# Shaping a nanobody against SecB

We began with a 122-residue nanobody that had no settled way of sitting on its target, the bacterial protein-export protein SecB. Nothing was measured in a lab: every structure was computed, and every effect was judged from the predicted interface.

The target: MEEKNKENSKYQIIANYVKDLSFEIPSPDCFVDAAQNLGKYETKVDISNKPLKNGMLELNCKLIFEAPKEVQNRIHAEACLAVIFKITDTELKAEEVKRIILAEIPDLYAKKLTDLITELFQKSGFKEFKFKKEIKFKELYEQQSASLTQKH

The starting nanobody: QVQLQESGGGLVQAGGSLRLSCTTSGFGDSMFGVSWFRQAPGEEREFVGAIEWILGSTYYADSVKGRFTISRDNAKNTFYLQMNSLKTEDTAVYYCAAVSLYARDYRDAEYWGQGTQVTVSS

Computed backbone of the complex, before any changes:
Amino acid sequence: MEEKNKENSKYQIIANYVKDLSFEIPSPDCFVDAAQNLGKYETKVDISNKPLKNGMLELNCKLIFEAPKEVQNRIHAEACLAVIFKITDTELKAEEVKRIILAEIPDLYAKKLTDLITELFQKSGFKEFKFKKEIKFKELYEQQSASLTQKH
Amino acid sequence: QVQLQESGGGLVQAGGSLRLSCTTSGFGDSMFGVSWFRQAPGEEREFVGAIEWILGSTYYADSVKGRFTISRDNAKNTFYLQMNSLKTEDTAVYYCAAVSLYARDYRDAEYWGQGTQVTVSS
């Protein structure tokens, strides 16, 4: 019932699942450094899409939360949700199809992505961790880039 | 990595037809479609047409509209350029190129094939 899109004349979501989840604290120094430096960590998102058989499409919505390269002792956190969907309105123009893929569908899963990463941090001793900004893929799309880096 | 390879070029008489193929590999996470371009000797590369792979919508330059048709193989990563009513002015090296999901325009291609020669004789 939840996350189920009941009625949409443009597309139909068939399924979603966690495709990849990576959370690494390779050493105690990485843990200690993160306790002091999480404010420097950046949020990156990436959206990809590939055709499947039978007219279905796989949308991959990826969130990477990582310290800048200058930070040596860092935590790596990454989540990818796969969304299986179908375009049902075959008369849509290319711009409308791109908006569905880069904004509309990803926005349905933005909270789930951040919740996955938040849970991992909180269970790893960062009990007060939260993302300061919501990820709004519609806003990223309107800025003509779905891969914009967001600062935590 | 994204790779594109054109084939099907050759010599054909004016008024004739020729079909070019563009075989793609590594098309994946960020690609949205294929564009066709051509370049005659000493000239700038010219947009011919494009297809996006989600719904199969096609776009054509005015110089080829009604004569050229772009299509794709439903089961394969292959795109076709069917060229009919060929003119000597169509003589060029033809390229297929990959269009990114994030591109603003199907003319803004990122990865290119090596090209195939089409020669139209009178």

Numbering runs sequentially along each chain and follows no antibody scheme. Mutations always belong to the binder, and each variant was built on the best design so far, the current lead.

## 1. D29S

D29S replaced an aspartate in CDR1, the first binding loop, whose partners were still undefined. In terms of predicted binding, it left the nanobody on par with the start. The serine hydrogen-bonded to target S48 and paired backbones with N49, but this brought no clear gain, and it was not kept.

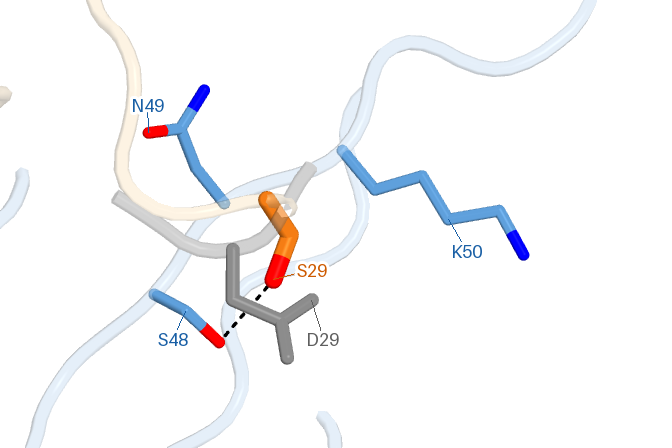
D29S beside target S48, N49 and K50, with the old side chain gray, the new one orange and target residues blue. In every panel, a dashed line is a polar contact in that particular model; the description keeps to bonds found in a majority of the models.

## 2. S30H

Next door, S30H replaced a serine that also lacked defined partners. In simulations, this variant was predicted to bind more favorably than the start, and it became the current lead. The histidine hydrogen-bonded to target D46 and rested against D46 and S48. Its ring probably supplied both reach and a polar partner for this strand.

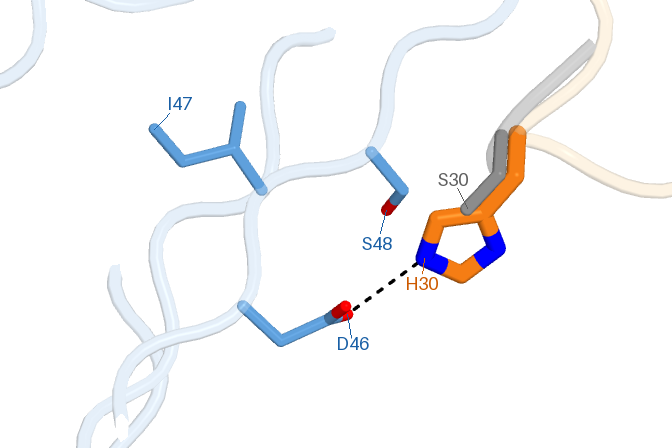
S30H beside target D46, I47 and S48.

## 3. D29S

D29S came up again, with the aspartate now lying against target S48, N49 and K50 and pairing backbones with N49. Given this mutation, the variant was expected to roughly equal the current lead, which stayed. Serine lost K50 but preserved the backbone hydrogen bond, suggesting that the charge mattered little.

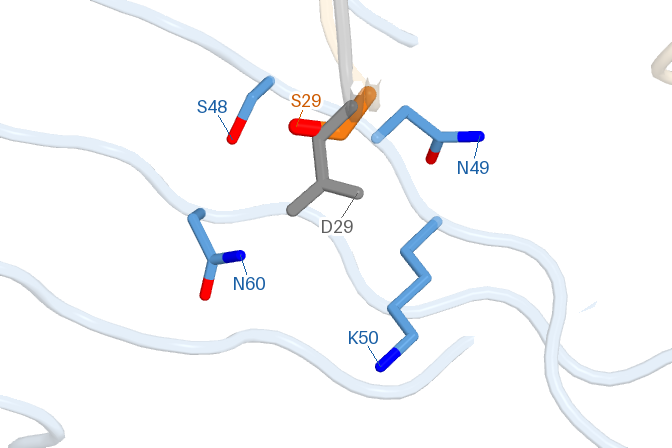
D29S beside target S48, N49, K50 and N60.

## 4. D29S/H30N/R104S

D29S/H30N/R104S changed both CDR1 residues along the target strand, plus a CDR3 arginine that touched target Q144 and L148. The resulting binder was predicted to underperform the current lead by far, and could not be placed reliably. Since D29S alone was neutral, suspicion fell on the other two mutations, singly or together.

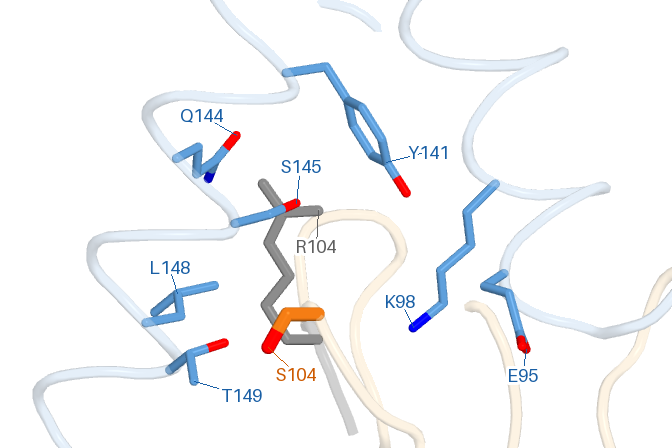
R104S near target K98, Q144 and L148.

## 5. Y59F/A103Y/Y106M

Before Y59F/A103Y/Y106M, binder Y59 in CDR2 grazed target A94. In CDR3, the A103 backbone hydrogen-bonded to target K98, while binder Y106 had no consistent partner. Under these mutations, modelled binding was far worse, with no dependable pose. A bulky tyrosine at 103 might have crowded the interface, but no mutation was tested separately.

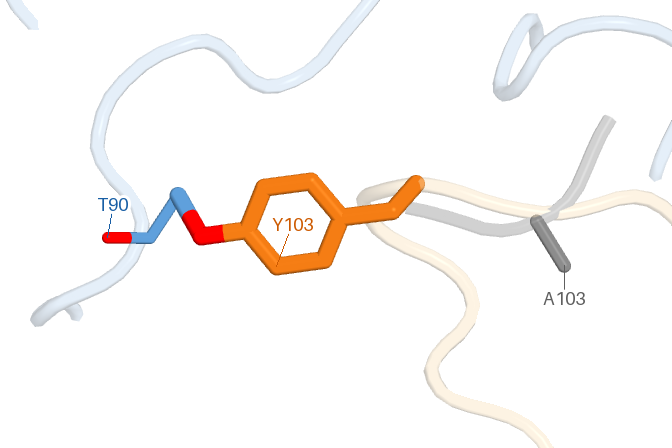
A103Y near target T90, with the old binder laid onto the new pose.

## 6. L101E

L101E put an acid in place of a CDR3 leucine nestled against target S48, I101 and L102. With this mutation, predicted affinity fell sharply, and the nanobody's position became uncertain. A charge beside two aliphatic helix residues was probably costly to bury.

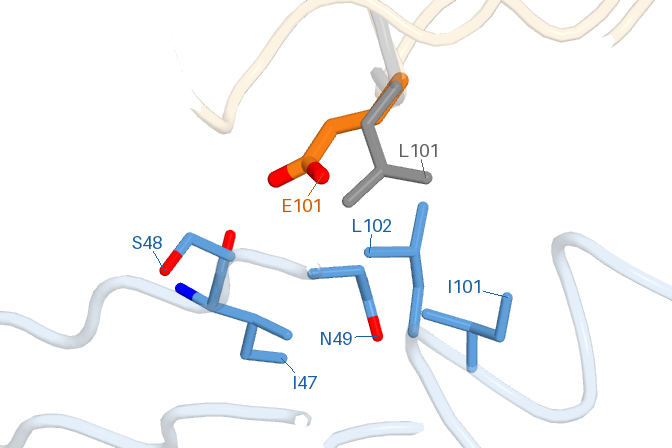
L101E beside target S48, I101 and L102.

## 7. D29T/H30S/D105E

D29T/H30S/D105E altered the CDR1 pair facing the target strand from D46 to K50, and a CDR3 aspartate that brushed target K98. For binding, the combination was predicted to be inferior to the current lead. No clear pose emerged. Undoing the helpful histidine was a plausible cause, though the other mutations could have contributed.

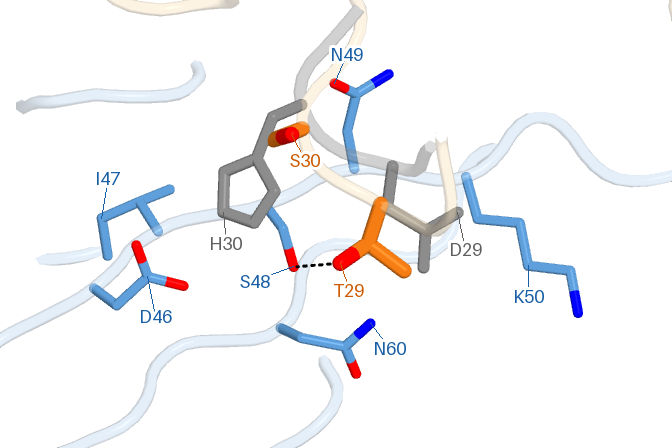
D29T/H30S beside target D46, S48, N49 and K50.

## 8. H30G

H30G removed the side chain that bonded to target D46 and leaned on S48. In the simulated complex, this variant was predicted to bind less favorably than the current lead. Glycine only skimmed target N49, supporting the idea that the histidine helped anchor CDR1.

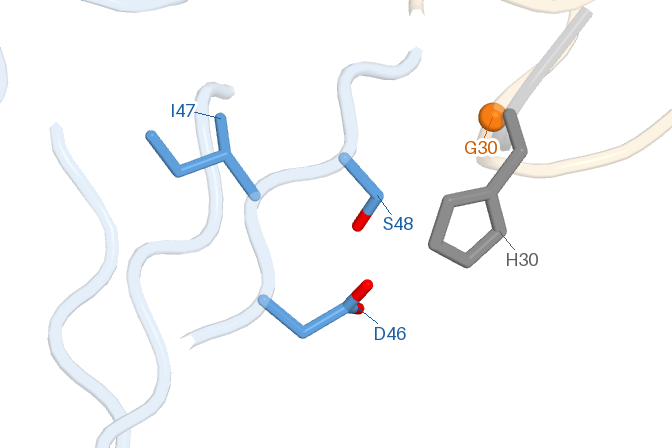
H30G beside target D46, I47 and S48.

## 9. F32E

F32E replaced a CDR1 phenylalanine resting on target helix residues A94 and K98. Given this swap, the variant was expected to fall far short of the current lead. It had no well-defined placement. You might picture glutamate pairing with the lysine, but this patch apparently favored a nonpolar ring against the lysine's carbon chain.

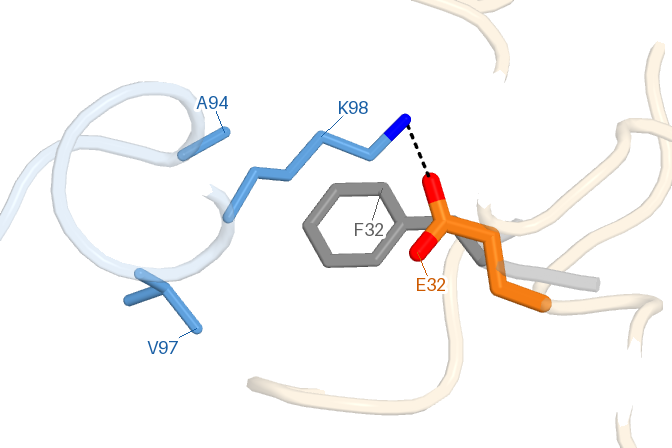
F32E beside target A94, V97 and K98.

## 10. Y106F

Y106F took the hydroxyl off a CDR3 tyrosine with no lasting target contact. The binder carrying it was predicted to outperform the current lead by a wide margin, and took its place. The phenylalanine settled against target A94, while binder D29 stopped packing against target S48. Without a hydroxyl to keep solvated, the ring may have fitted more easily beside the helix.

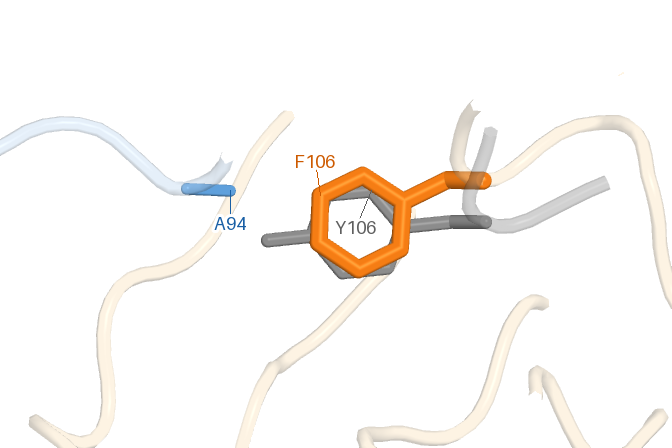
Y106F beside target A94.

## 11. D29S/W53V/Y102F

D29S/W53V/Y102F spanned all three loops. Binder D29 met target N49 and K50, and binder W53 had no regular partner. Binder Y102 hydrogen-bonded to the backbone of target I47, touched L102 and Q144, and bonded to Q144 through its own backbone. Under these mutations, computed binding was better, and all three were carried forward.

Binder S29 traded target K50 for S48, and binder V53 still lacked a partner. The new F102 lay against target I47, L102 and A146, while binder L101 lost target L102. Nonpolar packing may have outweighed the lost hydrogen bonds, but the credit could not be assigned to one mutation.

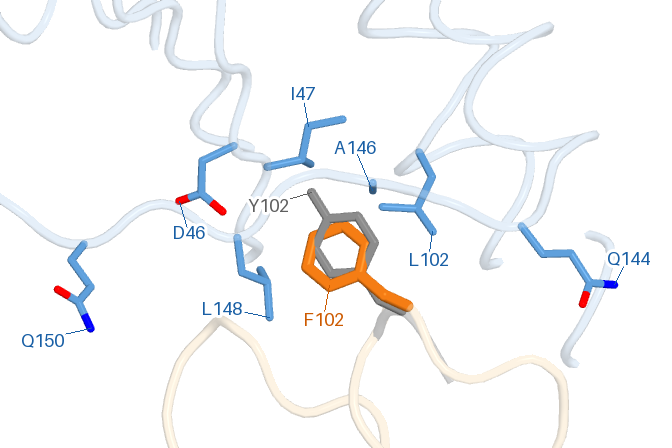
Y102F beside target I47, L102, Q144 and A146.

## 12. H30A

H30A cut the histidine, still engaging target D46 and S48, down to a methyl group. With that cut, predicted affinity dropped steeply. Alanine merely grazed target N49. Although binder S29 gained target K50, binder L101 and F102 lost target S48 and I47 respectively, so the histidine probably helped seat CDR3 as well.

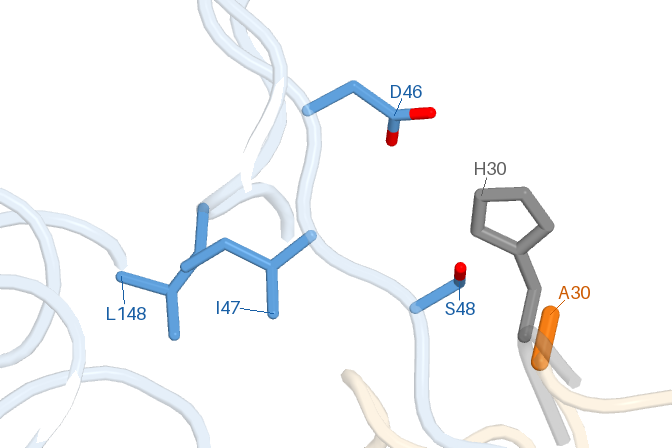
H30A beside target D46, I47 and S48.

## 13. L101F

L101F enlarged the leucine that now rested on target S48. In terms of modelled binding, it made the nanobody inferior to the current lead. The ring reached target N49, I101 and L102, but binder F102 exchanged target I47 and A146 for Q144, which binder R104 lost. The extra bulk seemed to displace its neighbors.

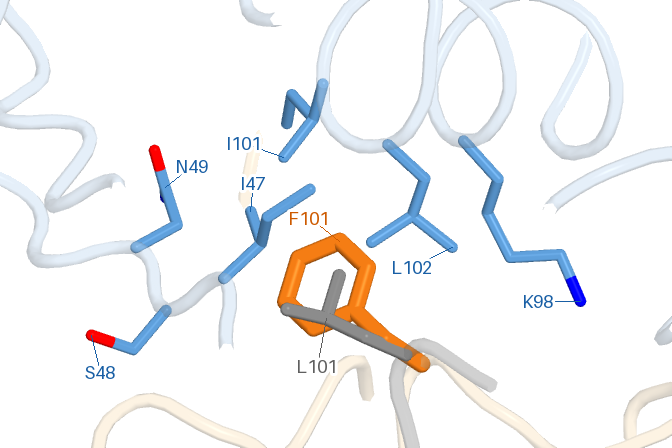
L101F beside target N49, I101 and L102.

## 14. S57L

S57L replaced a CDR2 serine in faint contact with target L92. From the simulations, this variant was expected to bind far less favorably than the current lead. Leucine touched that residue just as lightly, while binder L55 lost target T90 and V97. Perhaps the larger side chain shifted the loop.

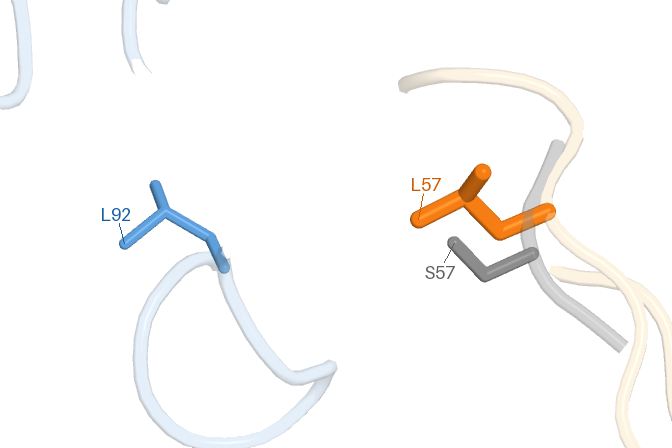
S57L beside target L92.

## 15. F32N/L101I/A103R

F32N/L101I/A103R changed the ring on target A94, V97 and K98, the leucine on target S48, and the alanine whose backbone bonded to target K98. This binder was predicted to underperform the current lead greatly, and it found no convincing pose. Losing the ring could explain that, as with F32E, but so could branching at 101 or an arginine near the target's lysine.

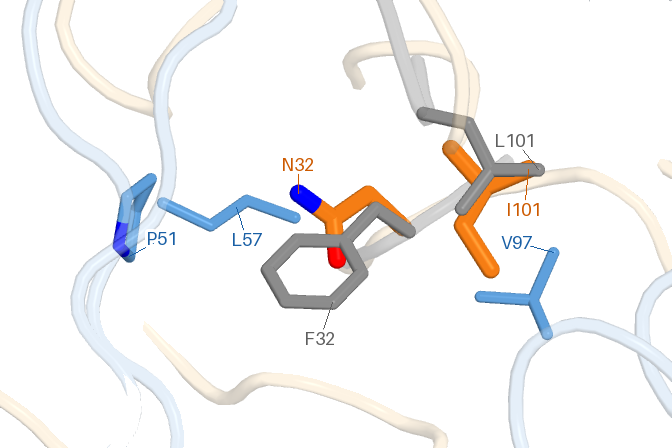
F32N/L101I near target P51, L57 and V97, with the old binder laid onto the new pose.

## 16. F32Y

F32Y added a hydroxyl to that same ring on target A94, V97 and K98. Under this mutation, predicted binding was far worse. Tyrosine kept target A94 and K98 and even hydrogen-bonded to the A94 backbone, but lost V97, while binder R104 lost target Q144. Accommodating the hydroxyl probably pulled the ring from its nonpolar seat.

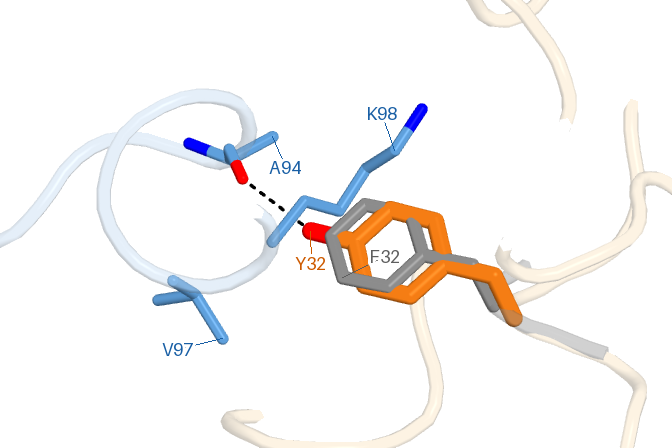
F32Y beside target A94, V97 and K98.

## What SecB wants from a binder

The best design was variant 11, carrying D29S/S30H/W53V/Y102F/Y106F. It was predicted to bind far better than the start, with moderate confidence in its interface.

Its sequence: QVQLQESGGGLVQAGGSLRLSCTTSGFGSHMFGVSWFRQAPGEEREFVGAIEVILGSTYYADSVKGRFTISRDNAKNTFYLQMNSLKTEDTAVYYCAAVSLFARDFRDAEYWGQGTQVTVSS

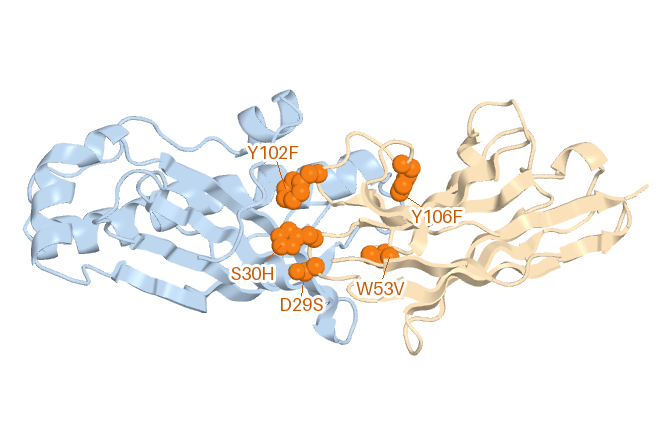
The final complex, with SecB pale blue, the nanobody pale orange and side chains that differ from the start as orange spheres.

So what should you take home? Along the target strand, the predictions favored histidine at binder position 30, facing target D46 and S48. Binder position 29 paired backbones with target N49 and accepted aspartate or serine.

Around the target helix, they favored nonpolar side chains: phenylalanine at binder 32 against target A94, V97 and K98, and another at binder 106 against target A94. Binder I54 and L55, never mutated, extended this packing around target V97. In CDR3, the preferred design had leucine at 101, phenylalanine at 102, and a backbone hydrogen bond from 103 to target K98.

The predictions argued against shrinking binder H30, placing glutamate at 32 or 101, and adding bulk at 57 or 101. At 32 and 106, even tyrosine's single extra hydroxyl carried a large predicted cost.